Designing a nanobody against a Bacteroides RelE/ParE family toxin

A tyrosine sits on a short strand near the start of this target, just before the chain turns into a helix. The protein is a type II toxin-antitoxin system RelE/ParE family toxin from Bacteroides, and the sequence may represent one domain of it.

Target: MVKNISYTAEFTAEFKRLKKKYRSLEDDFLQLLKSLSENPIQGNSLPLQMRKVRMGIKSKGKGTRGGARVIIRYSIVDDILRFIYIYDKSEMGNVSTDFLSAILKEVDN

Starting nanobody: DVQLQASGGGSVQAGGSLRLSCVASQNIASFKSIGWYRQVPGSQRERVALIKKSVIEYAGSVEGRFTISRDNAKNSIYLQMNNLKPEDSAVYYCRAEKSSAYWGQGTQVTVSS

A model of the two together, with the target as the first chain:
């Protein structure tokens, strides 16, 4: 179990928006959160020690390709799991490294 | 000098909910951090939930059950505690940091089996 869990303002805002769109989102995220709390080294590596993790969205329905993508960063030294951003794969294909880097600059302040 | 007034503690059975409130004497938007710690007798105070400028942080042991929020207009923060467990029993303190750290007086939470 990770010692601390952190959410950026950008993650929180987008999560709230997606929660209005998908009634299952909170339950879907709680399942992912449990998995990541037990094993934070998952998903595809990104620059700046971030990782991209897939998350299914149950209420998105049959035939929908992919669910959400969740951008995390885990500090093994501090044992902190940080949720950097979340996005709906149907709304956007990817997020830029520049955008994620700007978020990370605010986290360390 | 910042003054903090915590309230909302009480006794509940396991699985129950409580909502803690903390009112600050100054505009909470100017703080580096504000949040909740808890302490059982004989232990150090442990961080529960904290609002910082760019992030919200939780202890892993409360994530998914506790939610911190703020109301800047009322200079207040809240801790919604759901699915309470006996191990959540403690004195809960609000803490703010500006140039130095400031503590509220604490409010007792008791969760019985």

All structures and binding outcomes here come from computation, and none is measured. Residues are numbered sequentially along each chain, not by an antibody scheme.

The tyrosine is the target's Y7. The nanobody's CDR2 runs alongside it, with S54, I56, Y58 and framework residue G60 making backbone hydrogen bonds to the target's A9, Y7, I5 and K3, respectively. Each candidate is made from the best design so far, called the template, and compared with it. Substitutions are always in the binder.

What does S to N at position 54 do? Besides pairing with A9, the serine rests against the target's E106 and hydrogen-bonds to its backbone.

Prediction: The candidate is about level with the template by the score and is not kept. N54 still pairs with A9 and bonds to E106, so one small polar residue seems to stand in for another.

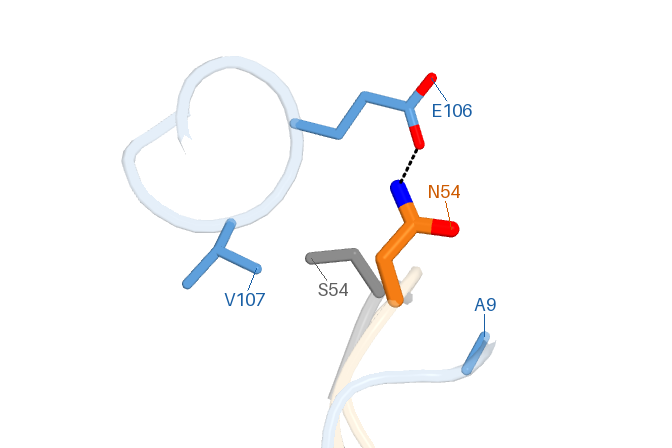
S to N at position 54 near A9, E106 and V107, with the old side chain gray, the new one orange and target residues blue. Each close-up shows one of several predicted models, with close polar atoms joined by dashes; the description keeps to bonds found in a majority of the models.

How about Y to L at position 58? The binder's tyrosine pairs with the target's I5 and packs against Y7.

Prediction: By the score, this candidate is inferior. L58 keeps the backbone pairing but loses Y7, and the binder's S54 lets go of A9 and E106. Leucine is hydrophobic, but probably a poor replacement for a broad, flat ring.

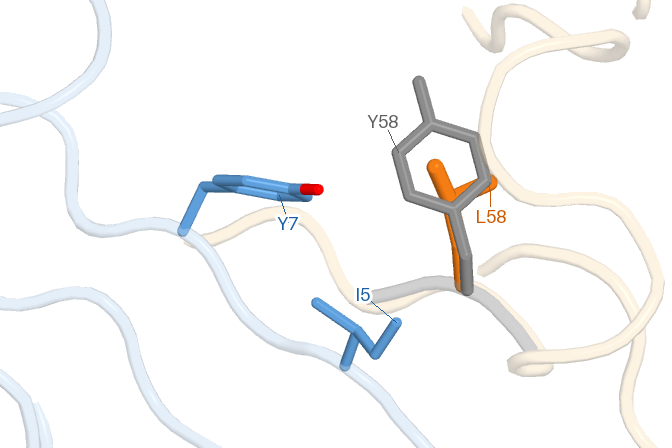
Y to L at position 58, beside the target's I5 and Y7.

What happens with Y to G at position 58? This removes the side chain that lies against the target's Y7.

Prediction: The result is far inferior by the score, with no reliable binding arrangement. Glycine offers no packing surface and may also loosen the strand.

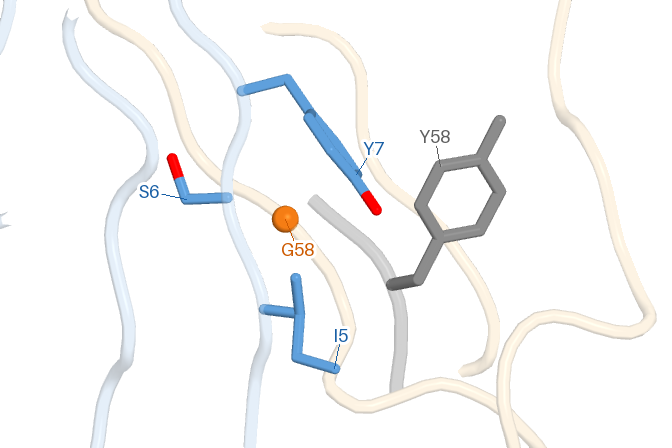
Y to G at position 58, laid onto the earlier design's pose, with the target's I5, S6 and Y7.

What comes of pairing K to V at position 52 with V to A at position 55? K52 has no steady target contact, while V55 leans on the target's Y7 and V107.

Prediction: The pair is far inferior by the score, and the nanobody cannot be placed with confidence. Lost hydrophobic bulk at 55 is a plausible cause, but neither substitution is tested alone.

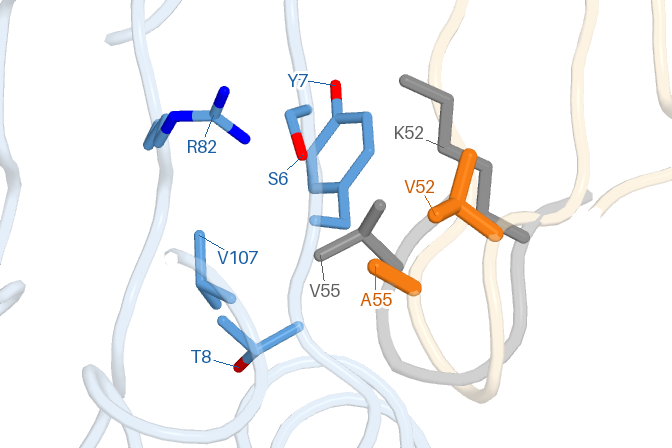
K to V at position 52 and V to A at position 55, with the target's S6, Y7, T8, R82 and V107.

And S to L at position 54 together with Y to L at position 58? The serine contacts the target's A9 and E106, and the tyrosine contacts I5 and Y7.

Prediction: By the score it is far inferior, and no dependable pose emerges. L58 alone costs less, which suggests that a greasy side chain beside the acidic E106 adds to the damage.

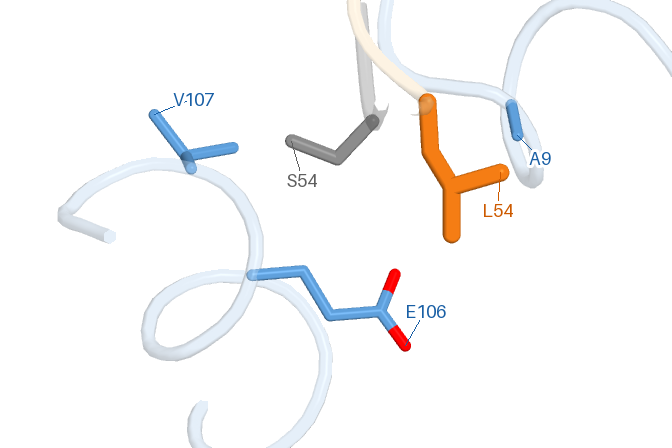
S to L at position 54, near the target's A9, E106 and V107.

Next, how do I to T at position 56 and Y to F at position 58 fare? I56 pairs with the target's Y7 through its backbone, and Y58 pairs with I5 while packing on Y7.

Prediction: This candidate is superior by the score and becomes the template. Both positions keep their contacts, so these do not explain the gain, and the credit cannot be divided. The ring at 58 evidently reaches Y7 without its hydroxyl.

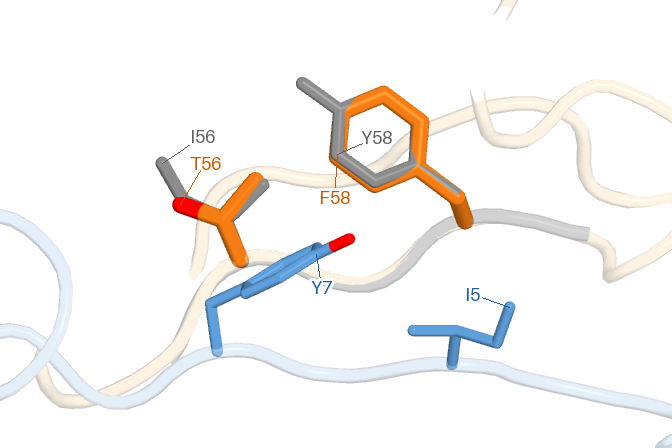
I to T at position 56 and Y to F at position 58, with the target's I5 and Y7.

What about T to F at position 56? The threonine's contact is its backbone bond to the target's Y7.

Prediction: The substitution is far inferior by the score. That bond survives, but the binder's S54 stops packing on E106 and V55 comes off Y7. A bulky ring may push its neighbours out of place.

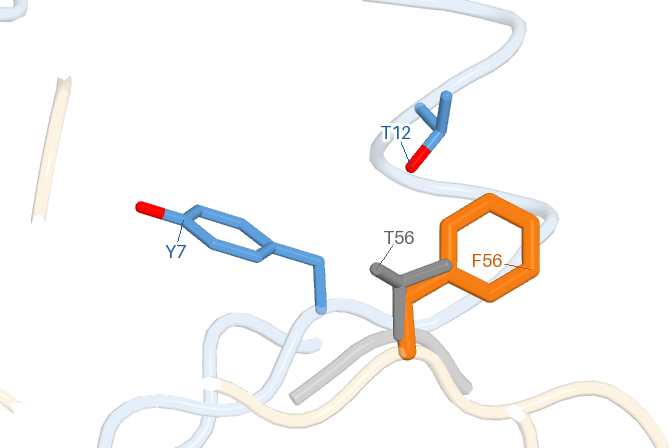
T to F at position 56, near the target's Y7 and T12.

What is the effect of F to S at position 58? The phenylalanine pairs with the target's I5 and lies against Y7.

Prediction: Serine is far inferior by the score, leaving the pose uncertain. Like glycine, it is probably too small to cover the target's tyrosine.

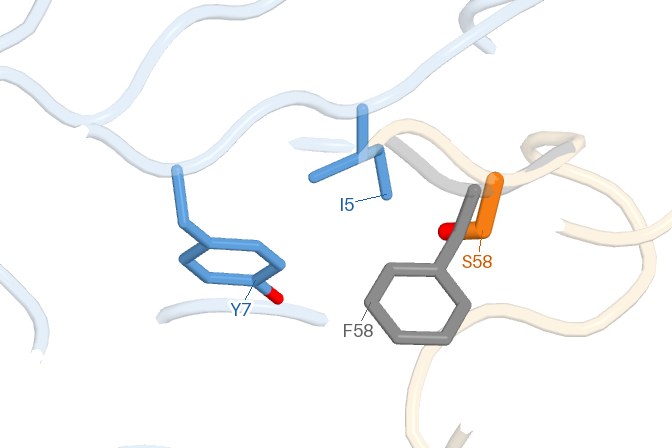
F to S at position 58, beside the target's I5 and Y7.

How does V to T at position 55 compare? In this template, the valine touches the target's Y7, T8 and V107.

Prediction: The two are roughly equal by the score, and valine stays. T55 loses T8 but holds Y7 and V107, probably because it has nearly the same branched shape.

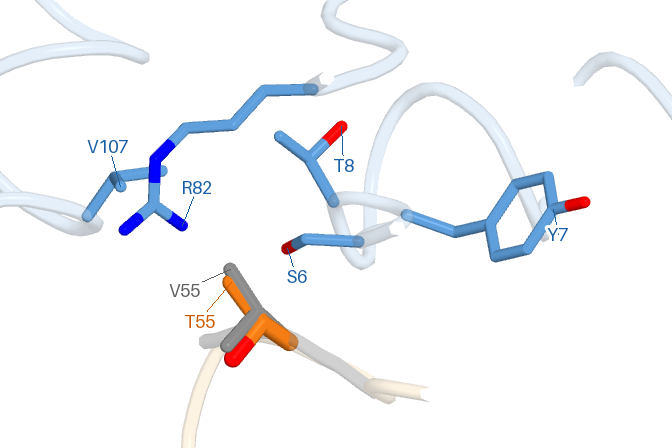
V to T at position 55, among the target's S6, Y7, T8, R82 and V107.

What follows from E to V at position 57? The glutamate now packs on the target's S6, without the salt bridge to R82 that it has in the starting design.

Prediction: Valine is inferior by the score. It still touches S6, but the binder loses the packing of S54 on E106 and of V55 on Y7. A short, nonpolar side chain may offer too little here.

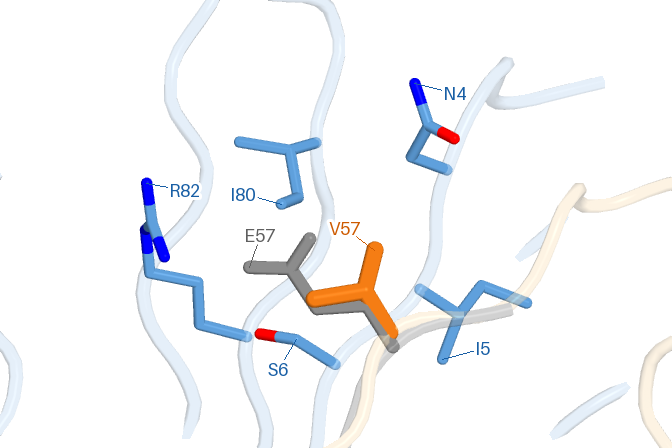
E to V at position 57, with the target's N4, I5, S6, I80 and R82.

What of S to P at position 54 combined with F to Y at position 58? S54 pairs with the target's A9 and packs on E106, while F58 contacts I5 and Y7.

Prediction: By the score, the combination is inferior. Both positions retain their contacts, but the binder's R47 loses a hydrogen bond to N4, and V55 leaves Y7. Proline's rigidity or the restored hydroxyl could be responsible.

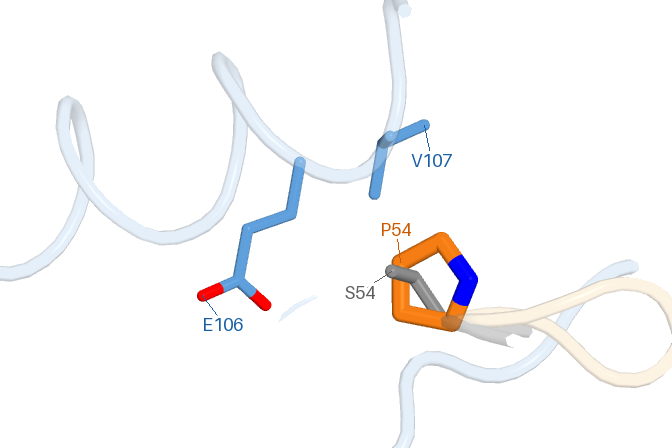
S to P at position 54, near the target's E106 and V107.

How does E to Y at position 57 turn out? The glutamate rests only on the target's S6.

Prediction: The candidate is far superior by the score and takes over as the template. Y57 packs on both S6 and I80, and the binder's K52 gains packing and a salt bridge with the target's D108. Meanwhile, R47 loses N4, and S54 gives up its A9 bond and E106 packing. The long ring probably helps by reaching hydrophobic surface on another target strand.

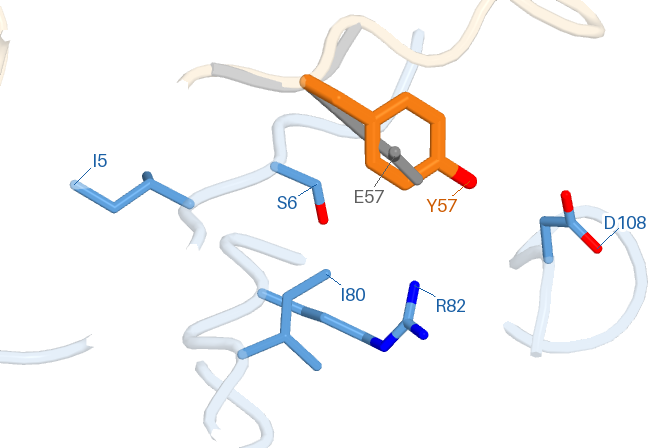
E to Y at position 57, with the target's I5, S6, I80, R82 and D108.

What happens with K to A at position 52 plus T to L at position 56? K52 holds the salt bridge to the target's D108, and T56 pairs with Y7.

Prediction: Together they are far inferior by the score. A52 has no steady contact, while L56 keeps its backbone bond and adds packing on Y7. The lost charge pair may matter, as may leucine's weaker preference for strands, but the effects are not separated.

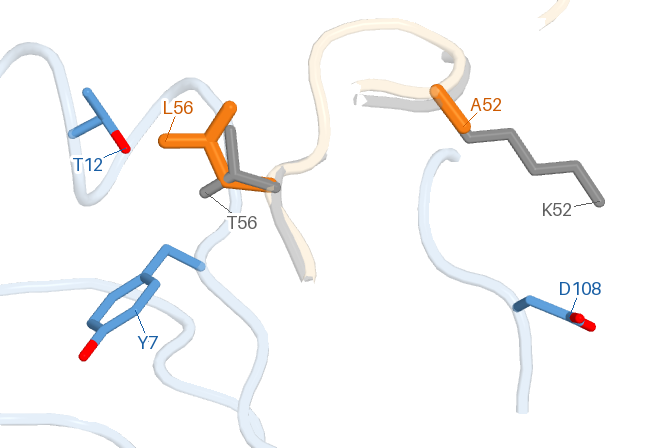
K to A at position 52 and T to L at position 56, with the target's Y7, T12 and D108.

And S to N at position 54 with Y to F at position 57? S54 now only grazes the target's Y7, T8 and A9, while Y57 packs on S6 and I80.

Prediction: This pair is far inferior by the score. F57 keeps both contacts and N54 just brushes A9, which leaves the drop unexplained. The missing hydroxyl is a suspect, but N54 has been tried alone only on an earlier template.

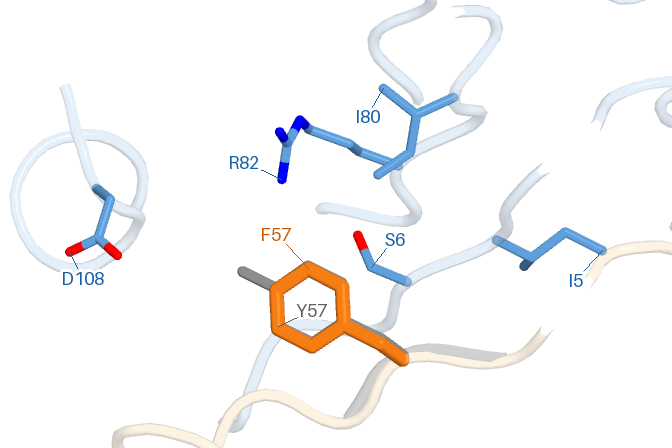
Y to F at position 57, with the target's I5, S6, I80, R82 and D108.

What does Y to D at position 57 bring? The ring being replaced spans the target's S6 and I80.

Prediction: Aspartate is inferior by the score. It hydrogen-bonds to S6, and the binder regains S54 bonds to A9 and E106 and V55 packing on V107. These apparently do not make up for losing I80 and the K52 contacts with D108.

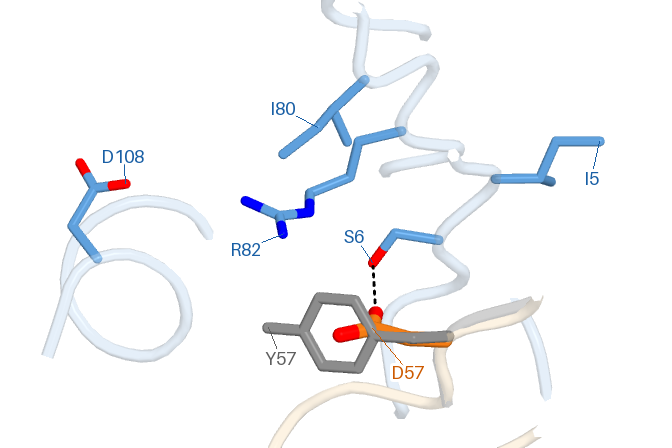
Y to D at position 57, near the target's I5, S6, I80, R82 and D108.

How about Y to A at position 57? Again, the tyrosine starts out against the target's S6 and I80.

Prediction: By the score, alanine is far inferior, and no trustworthy pose is found. It can supply neither tyrosine's reach nor aspartate's hydrogen bond, which may explain the larger loss.

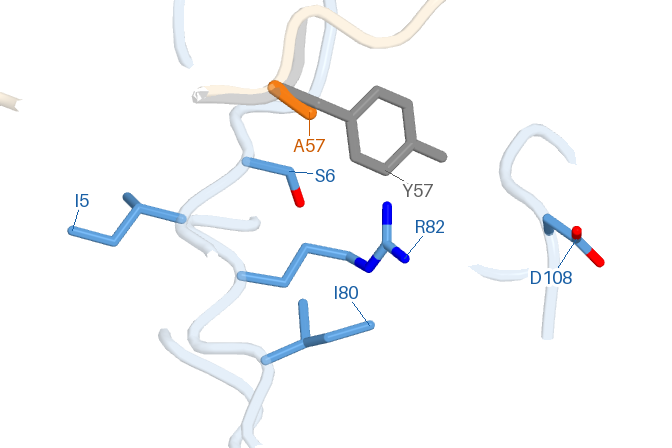
Y to A at position 57, beside the target's I5, S6, I80, R82 and D108.

What results from F to N at position 58? The phenylalanine pairs with the target's I5 and packs against Y7.

Prediction: The candidate is far inferior by the score. N58 keeps the backbone bond but not the packing, even as the binder's E63 picks up contacts with I5 and Y7. The aromatic ring again seems hard to replace.

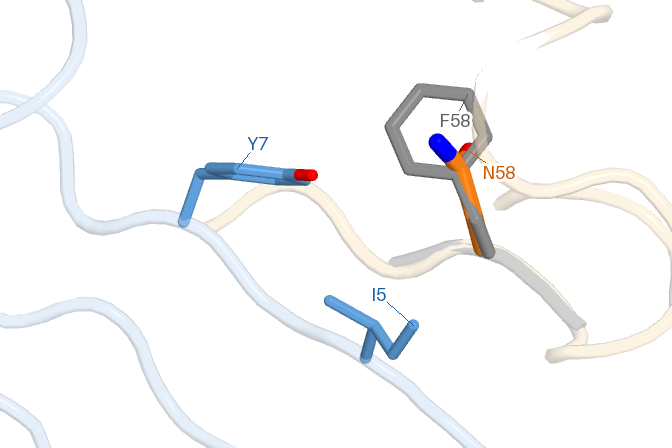
F to N at position 58, with the target's I5 and Y7.

What does A to P at position 59 do? The alanine makes only glancing contact with the target's K3 and N4.

Prediction: Proline is superior by the score and is carried forward. Its own contacts remain just as light, while the binder's V55 gains packing on V107 and K52 loses packing on D108. It may help by stiffening the backbone between F58 and G60, both of which pair with the target.

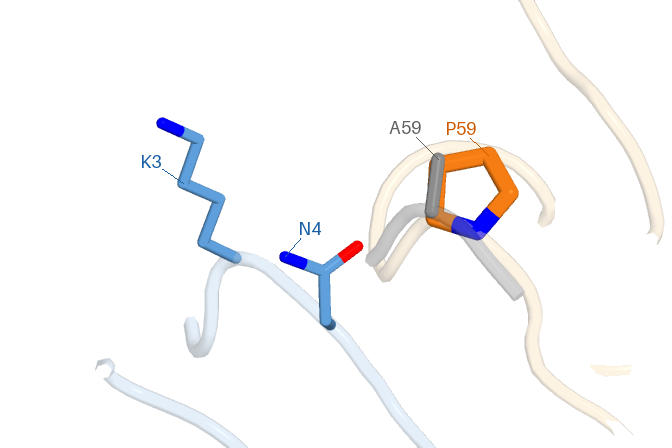
A to P at position 59, near the target's K3 and N4.

The best design overall carries T56, Y57, F58 and P59. It is far superior to the start by the score, and its predicted interface is confident.

Final nanobody: DVQLQASGGGSVQAGGSLRLSCVASQNIASFKSIGWYRQVPGSQRERVALIKKSVTYFPGSVEGRFTISRDNAKNSIYLQMNNLKPEDSAVYYCRAEKSSAYWGQGTQVTVSS

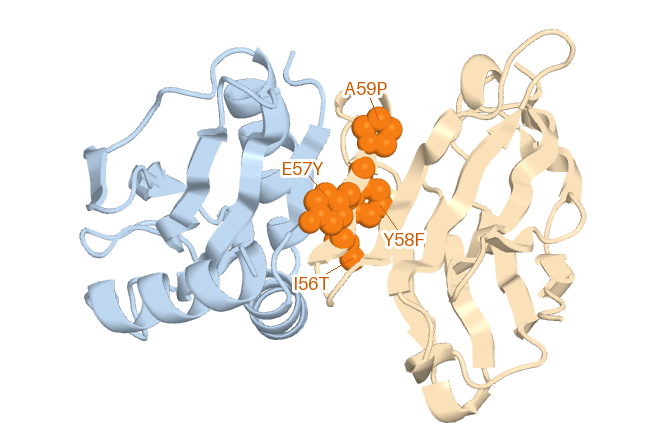
The final complex, with the target pale blue, the binder pale orange and side chains that differ from the start shown as orange spheres.

For this target, the predictions favor a binder that pairs like a strand, with positions 56, 58 and 60 bonding to the backbone of the target's Y7, I5 and K3. Position 58 wants an aromatic ring against Y7, and position 57 does best with a tyrosine reaching S6 and I80. Compact, branched residues suit positions 55 and 56, with valine or threonine against V107 and threonine or isoleucine pairing with Y7. Proline is favored at 59. In the final model, the binder's K53 also packs on the target's N109 and bonds to its backbone.

The predictions argue against non-aromatic residues at 58, short side chains at 57 and a bulky ring at 56. They also suggest caution about removing K52, shrinking V55 or dropping the hydroxyl of Y57, although each of those is tested only alongside another substitution.